# Side-chain swaps in an antibody Fv modelled against a DUF1508 protein

The surface covered by this antibody Fv spans strands and loops of a DUF1508 domain-containing protein from Micromonospora, mixing small hydrophobic residues with charged ones. All structures are computed, and every verdict on binding is a prediction drawn from a modelled interface, not a measurement.

Target sequence: MTVQRSGGLAGVTQEIVVESDGRWRYRVSRGRDAGTAKTGRLNAAQLKRLHLLLGDPSFGSAFYPRSCADGFHYSLRTGQRRVEWDDCGRGNPAEVVRAIVALLTDVTAF

Starting Fv: VH: EVQLVESGGGLVQPGGSLRLSCAASGYTFSSYRIHWVRQAPGKGLEWVGYNTPENGYTNYNEKFKGRFTISSDKSKNTAYLQMNSLRAEDTAVYYCSRISNKGNKVYWGQGTLVTVSS VL: DIQMTQSPSSLSASVGDRVTITCRASQAIVLVLAWYQQKPGKAPKLLIYSADRLQTGVPSRFSGSGSGTDFTLTISSLQPEDFATYYCQELLNFPWTFGQGTKVEIK

Predicted complex (target, then binder):
Amino acid sequence: MTVQRSGGLAGVTQEIVVESDGRWRYRVSRGRDAGTAKTGRLNAAQLKRLHLLLGDPSFGSAFYPRSCADGFHYSLRTGQRRVEWDDCGRGNPAEVVRAIVALLTDVTAF
Amino acid sequence: EVQLVESGGGLVQPGGSLRLSCAASGYTFSSYRIHWVRQAPGKGLEWVGYNTPENGYTNYNEKFKGRFTISSDKSKNTAYLQMNSLRAEDTAVYYCSRISNKGNKVYWGQGTLVTVSS
Amino acid sequence: DIQMTQSPSSLSASVGDRVTITCRASQAIVLVLAWYQQKPGKAPKLLIYSADRLQTGVPSRFSGSGSGTDFTLTISSLQPEDFATYYCQELLNFPWTFGQGTKVEIK
């Protein structure tokens, strides 16, 4: 599973990759410049919570139109599912997608 | 060239209301958020909130939620800050700004002074 | 919410001095930080974006450095026009927050 957030002044990109066994890799870059990289592992409870969210019936692929040119753009990919949205407005993604991002923000370097 | 011009500031009594305007020109208004930032005399900068003109969404610093309303009118290329239940501590210069978290294009108006005094 | 703490709150310096201003975030903000200059009666002016990128038209004596939580603005040789108040701003999470400012005065 991969979540990216890109934008900000000078196009900063943050990426978190979470493997099926709960290992994760976090990377920050700015254009072609290498940035911060960190790794870790979800504990069993966190991994179970992530899998429950990924299996939620309301979670499906969606592409939301951009609401502004100057916001952060988000991309979540897992298997064949892809969700894209921006932060310029009301939450466009399903609540379960927001919950996945919130979990990763809370328990990883994302 | 991008221009932002605030207006509507002035003297108002505590408990009163005031609406500020931010007239924007030189860019596609609906494509960028408009932020409001204030600065009390001799003090630092404080983010008030933003409006997304394309969809009408607003986000507020929790400190001002309930008293301040941010909006815009795409047909007039204008953003608004409605301030209600004003207090002496709301005395400040109020700026509108296009502060992008994408790229380096940042524009500020010259500000409009709001004075809340008996 | 992210707190931005600037240091010092004020300083006195002479023309030609090297001036260093620091900004600390209460949590990591990656590189999503800007530096502004503000002169009395004027709106803030962007100097540095993305922590270390110089804005077009800003003199090369200004530079930024840092990442994560600790950031620095440096003026390598202070000029008369540089007497102003300087602010950092994080732009990662709402509410966006500014440092409390650093006033640079002539000695």

Binder residues are marked HC (heavy chain) or LC (light chain), and unmarked residues belong to the target. Numbering runs sequentially along each chain. The HC mainly faces the loops around Asp70 and Cys88, while the LC meets the strands and the loops bearing Leu9 and Arg30. Each design is built on, and compared with, the working design, the best so far.

## Design 1: LC V32H and LC L92N

LC Val32 in CDR-L1 and LC Leu92 in CDR-L3 both rest on Phe72, and the leucine also lies against Arg5. The new design is expected to be a much stronger binder and becomes the working design.

LC His32 touches both Val12 and Phe72, LC Asn92 hydrogen-bonds to Arg5 through side chain and backbone, and LC Val30 reaches Gln14. Broader packing and a polar partner for arginine may both contribute.

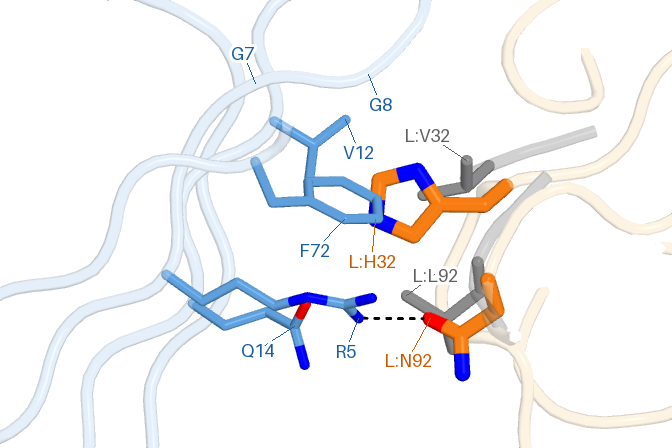
LC V32H and L92N near target Arg5, Val12 and Phe72, with old side chains gray, new ones orange and target residues blue. The close-ups each come from a single predicted structure, whose polar contacts are dashed; a bond that most other predictions lack is treated as absent in the text.

## Design 2: LC S50N and LC D52T

In CDR-L2, LC Ser50 hydrogen-bonds to the Ala10 backbone and, through its own backbone, to Arg30, with which LC Asp52 forms a salt bridge. This pair underperforms in silico and is dropped.

LC Asn50 only grazes its neighbours, and LC Thr52 offers Arg30 a neutral hydrogen bond. A looser hold on Arg30 is the likely cost.

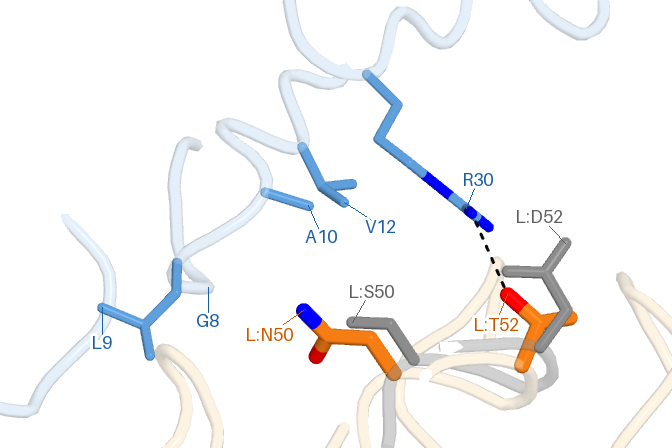
LC S50N and D52T beside target Ala10 and Arg30.

## Design 3: LC H32F and LC R53Y

LC His32 lies on Val12 and Phe72. LC Arg53 in CDR-L2 pairs with Asp33 but presses against the like-charged Arg30. The result is expected to be a weaker binder, so neither swap is kept.

LC Phe32 adds contact with Gly8, while LC Tyr53 covers Ala10 and Arg30 without the salt bridge. Losing either that bridge or the imidazole's polarity could be responsible.

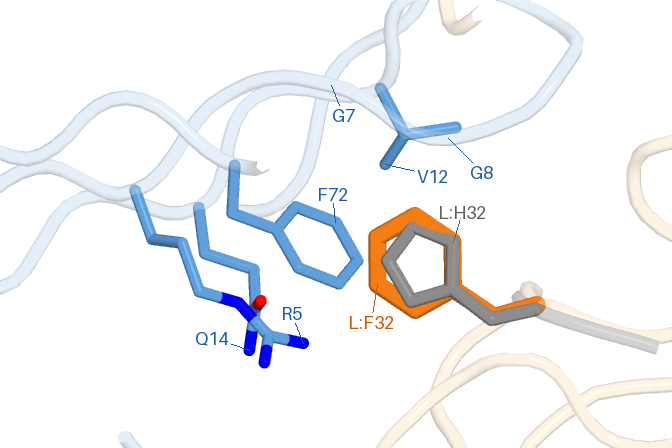
LC H32F with target Gly8, Val12 and Phe72.

## Design 4: HC S31W and LC N92L

HC Ser31 in CDR-H1 bonds backbone to backbone with Ala69, and LC Asn92 hydrogen-bonds to Arg5. In silico, the design underperforms by a wide margin and is discarded.

HC Trp31 preserves the backbone bond but gains nothing. LC Leu92 returns to Phe72 and gives up the Arg5 bonds, a plausible cause, although the bulky tryptophan may share the blame.

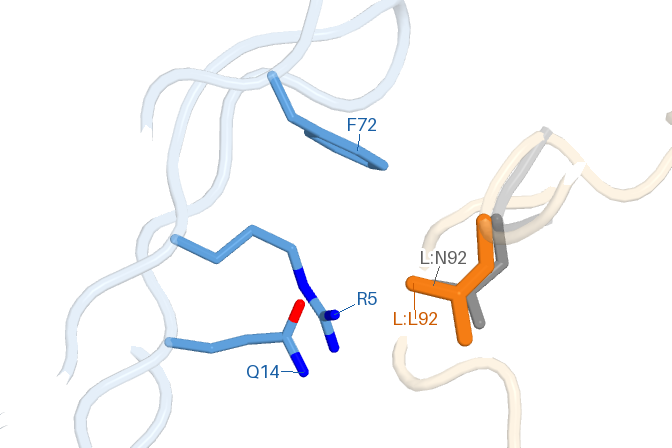
LC N92L with target Arg5, Gln14 and Phe72.

## Design 5: HC T52N and LC H32F

HC Thr52 in CDR-H2 sits against Ser67, and LC His32 against Val12 and Phe72. Weaker binding is expected, and the working design stands.

HC Asn52 adds hydrogen bonds to Ser67 and the Cys88 backbone, and LC Phe32 keeps the histidine's partners, so the contacts do not explain the decline. LC H32F is shared with design 3, hinting that a polar ring suits this position better.

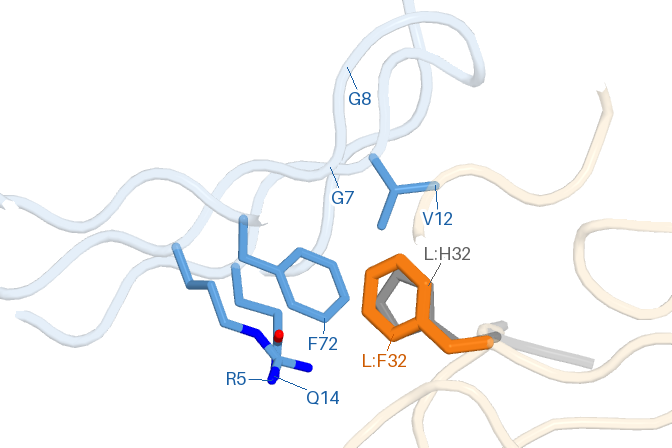
LC H32F beside target Val12 and Phe72.

## Design 6: LC L31M and LC S50D

LC Leu31 in CDR-L1 touches Val12 and Arg30, while LC Ser50 bonds to the Ala10 backbone and to Arg30. The design underperforms in silico and is set aside.

LC Met31 loses Val12. LC Asp50 retains the backbone bond to Arg30 but forms no salt bridge and, lacking a hydroxyl donor, lets go of Ala10. HC Arg33 also loses its backbone bond to Asp70. These losses probably add up.

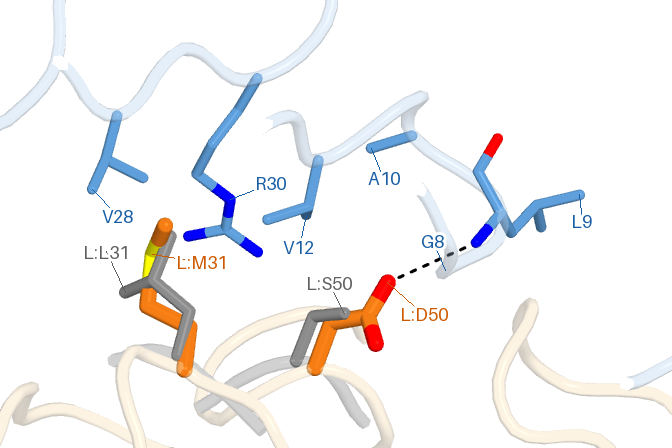
LC S50D and L31M near target Ala10, Val12 and Arg30.

## Design 7: HC R33S and HC N55F

HC Arg33 in CDR-H1 touches Cys68 and forms salt bridges with Asp70 and Asp87. HC Asn55 in CDR-H2 hydrogen-bonds to Ser67. A much weaker binder is expected, and both swaps are rejected.

The Fv cannot be placed reliably on the target, so no new contacts can be read. Either swap, or their combination, may be at fault.

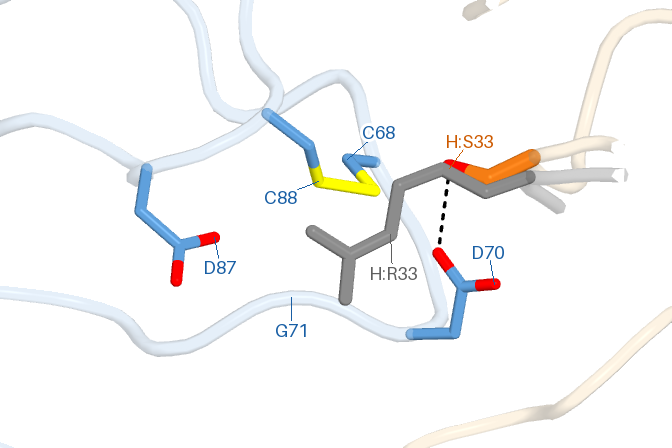
HC R33S with target Cys68, Asp70 and Asp87.

## Design 8: HC G103E and LC R53Y

HC Gly103 in CDR-H3 makes a backbone hydrogen bond with Leu9, and LC Arg53 sits between Asp33 and Arg30. This combination outperforms the working design in silico and replaces it.

HC Glu103 has no lasting target contact. LC Tyr53 lies on Ala10 and Arg30, and the LC Ser50 side chain now bonds to Arg30. Relief of charge repulsion may help, which would implicate LC H32F in design 3, but an indirect effect of the glutamate remains possible.

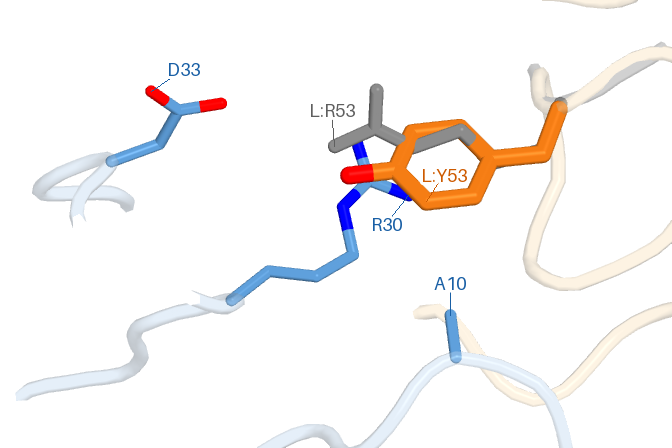
LC R53Y with target Ala10, Arg30 and Asp33.

## Design 9: LC S50L and LC Y53D

LC Ser50 hydrogen-bonds to Arg30, and LC Tyr53 covers that arginine and Ala10. The variant is expected to be a weaker binder and is not kept.

LC Leu50 touches Val12 but has no hydroxyl for Arg30, and LC Asp53 trades ring packing for a salt bridge to it. The added charge pair apparently cannot repay what is lost.

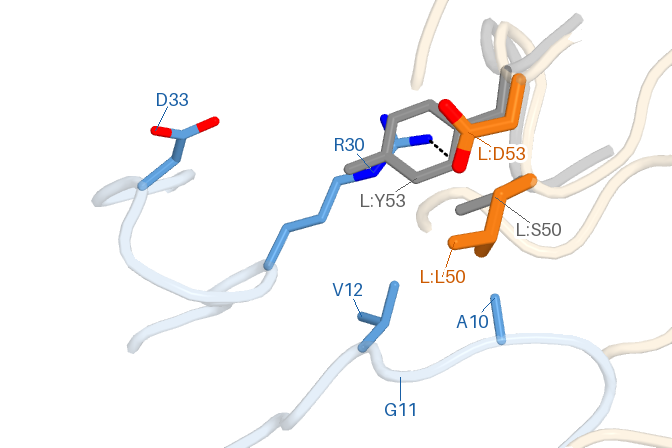
LC S50L and Y53D near target Ala10, Val12 and Arg30.

## Design 10: HC Y32W and HC R33S

HC Tyr32 in CDR-H1 rests on Ala69 and Asp70, next to HC Arg33 and its salt bridges to Asp70 and Asp87. Performance in silico is about level, so the working design stays.

HC Trp32 keeps the same partners, and HC Ser33 hydrogen-bonds to Asp70. The salt bridges seem dispensable in this setting, which casts suspicion on HC N55F in design 7.

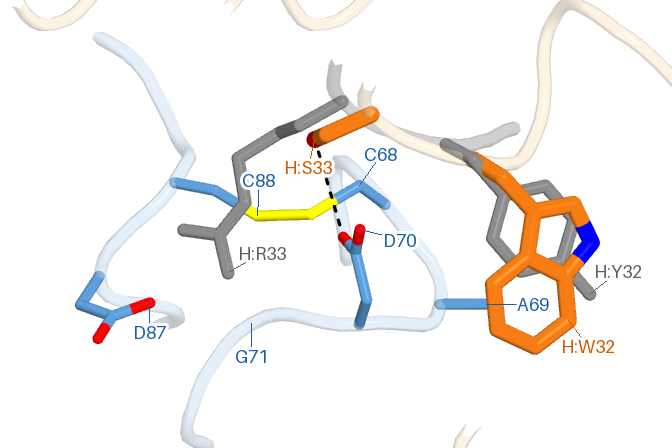
HC R33S and Y32W with target Ala69, Asp70 and Asp87.

## Design 11: HC V106W and LC A28Y

HC Val106 in CDR-H3 only brushes Leu9, as LC Ala28 in CDR-L1 does Ala109. The design is expected to bind about as well as before and is not adopted.

HC Trp106 finds no stable partner, while LC Tyr28 packs against and hydrogen-bonds to Tyr26. Extra contact at the rim appears to be worth little.

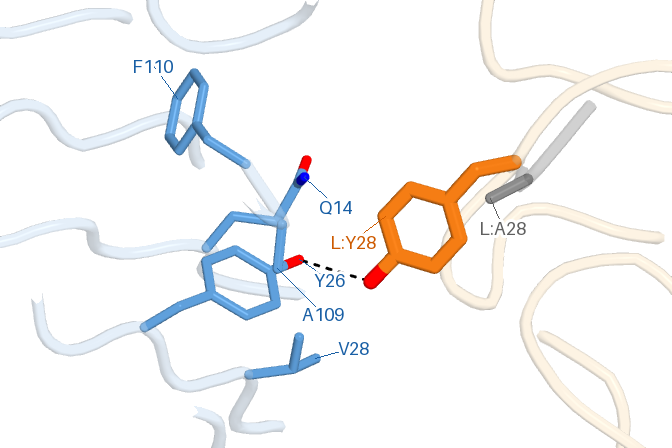
LC A28Y near target Tyr26 and Ala109.

## Design 12: HC Y57L and LC Y49R

HC Tyr57 in CDR-H2 lies along Gly89 and Arg90, and framework residue LC Tyr49 covers Leu9 and Ala10. Predicted binding hardly moves, and both tyrosines stay.

HC Leu57 shifts to Cys88, and LC Arg49 keeps only Leu9. CDR-H3 gains contact with Leu9 as HC Thr52 loses Ser67 and Cys88, so gains and losses may cancel.

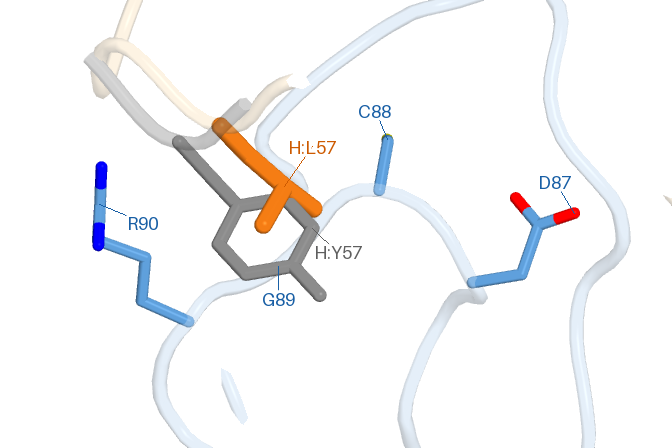
HC Y57L beside target Cys88, Gly89 and Arg90.

## Design 13: HC R33L and LC Y53H

HC Arg33 engages Cys68, Asp70 and Asp87, while LC Tyr53 lies on Ala10 and Arg30. The design matches the working design in silico, roughly, and does not replace it.

HC Leu33 packs against Cys68, Asp70 and Cys88 and keeps the backbone bond to Asp70. LC His53 still covers Arg30, and LC Phe94 reaches Asp87. Packing can apparently stand in for the salt bridges.

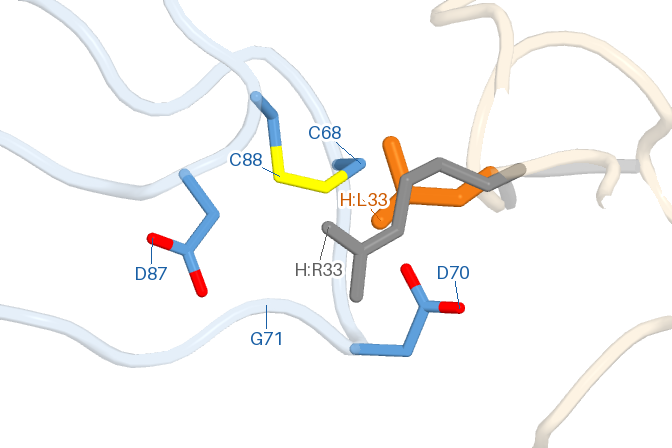
HC R33L among target Cys68, Asp70 and Cys88.

## Design 14: HC Y50V and LC N93V

HC Tyr50 in CDR-H2 hydrogen-bonds to the Asp87 backbone, whereas LC Asn93 in CDR-L3 has no persistent contact. The pair is expected to give a stronger binder and is carried forward.

HC Val50 leaves the target, and LC Val93 only skims Arg5. HC Arg33 now packs on Cys88, and HC Gly56 takes over a backbone bond to Arg90 from HC Asn55. The smaller side chain may let the HC settle, but the contacts give no clear explanation.

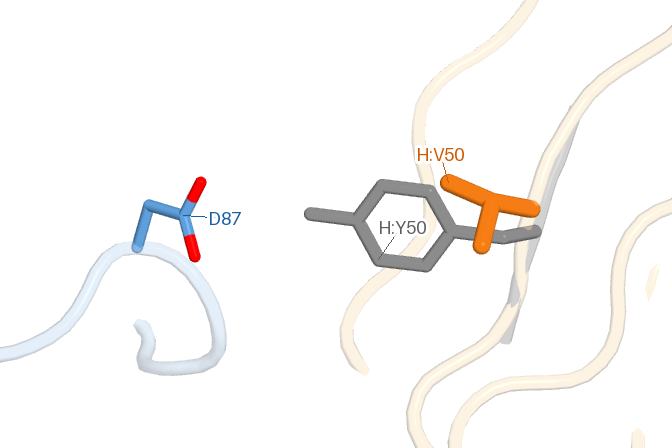
HC Y50V near target Asp87.

## Design 15: LC L31A and LC S50R

LC Leu31 touches Val12 and Arg30, and LC Ser50 hydrogen-bonds to Arg30. The design underperforms severely in silico, leaving the working design unchanged.

No dependable binding arrangement emerges. Alanine presumably removes packing while arginine brings bulk and like charge beside Arg30, though the effects cannot be separated.

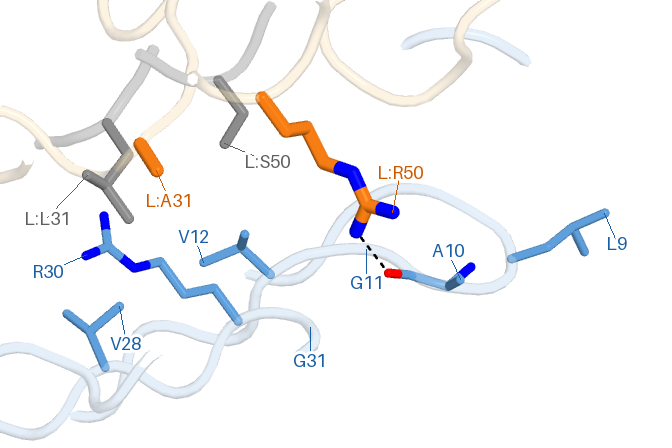
LC S50R and L31A near target Val12 and Arg30.

## The resulting Fv

Design 14 is the best overall. It carries HC Y50V and G103E with LC V32H, R53Y, L92N and N93V, has a confidently modelled interface, and is expected to be a much stronger binder than the starting Fv.

Final Fv: VH: EVQLVESGGGLVQPGGSLRLSCAASGYTFSSYRIHWVRQAPGKGLEWVGVNTPENGYTNYNEKFKGRFTISSDKSKNTAYLQMNSLRAEDTAVYYCSRISNKENKVYWGQGTLVTVSS VL: DIQMTQSPSSLSASVGDRVTITCRASQAIVLHLAWYQQKPGKAPKLLIYSADYLQTGVPSRFSGSGSGTDFTLTISSLQPEDFATYYCQELNVFPWTFGQGTKVEIK

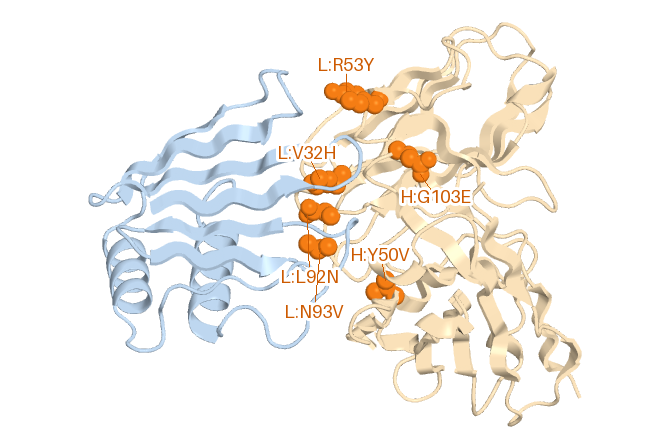
The final complex, with the target pale blue, the binder pale orange and side chains that differ from the start as orange spheres.

## What the target wants from a binder

Because the swaps come in pairs, single-position preferences are inferences. Along the strands, the predictions favor histidine at LC 32 against Val12 and Phe72, asparagine at LC 92 to bond with Arg5, and leucine at LC 31. Around Arg30, they favor a small hydroxyl at LC 50, an acid at LC 52 and a neutral ring at LC 53.

On the other side, they favor keeping the backbone bonds from HC 31 and 33 to Ala69 and Asp70, and a small polar residue at HC 55 facing Ser67. The side chain at HC 33 can be arginine, serine or leucine, given suitable companions. Valines at HC 50 and LC 93 and glutamate at HC 103 accompany predicted gains with little direct contact.

The predictions argue against replacing LC Ser50, putting phenylalanine at LC 32 or HC 55, returning LC 92 to leucine, or crowding Arg30 with positive charge. Extra aromatic bulk at the rim brings no predicted benefit.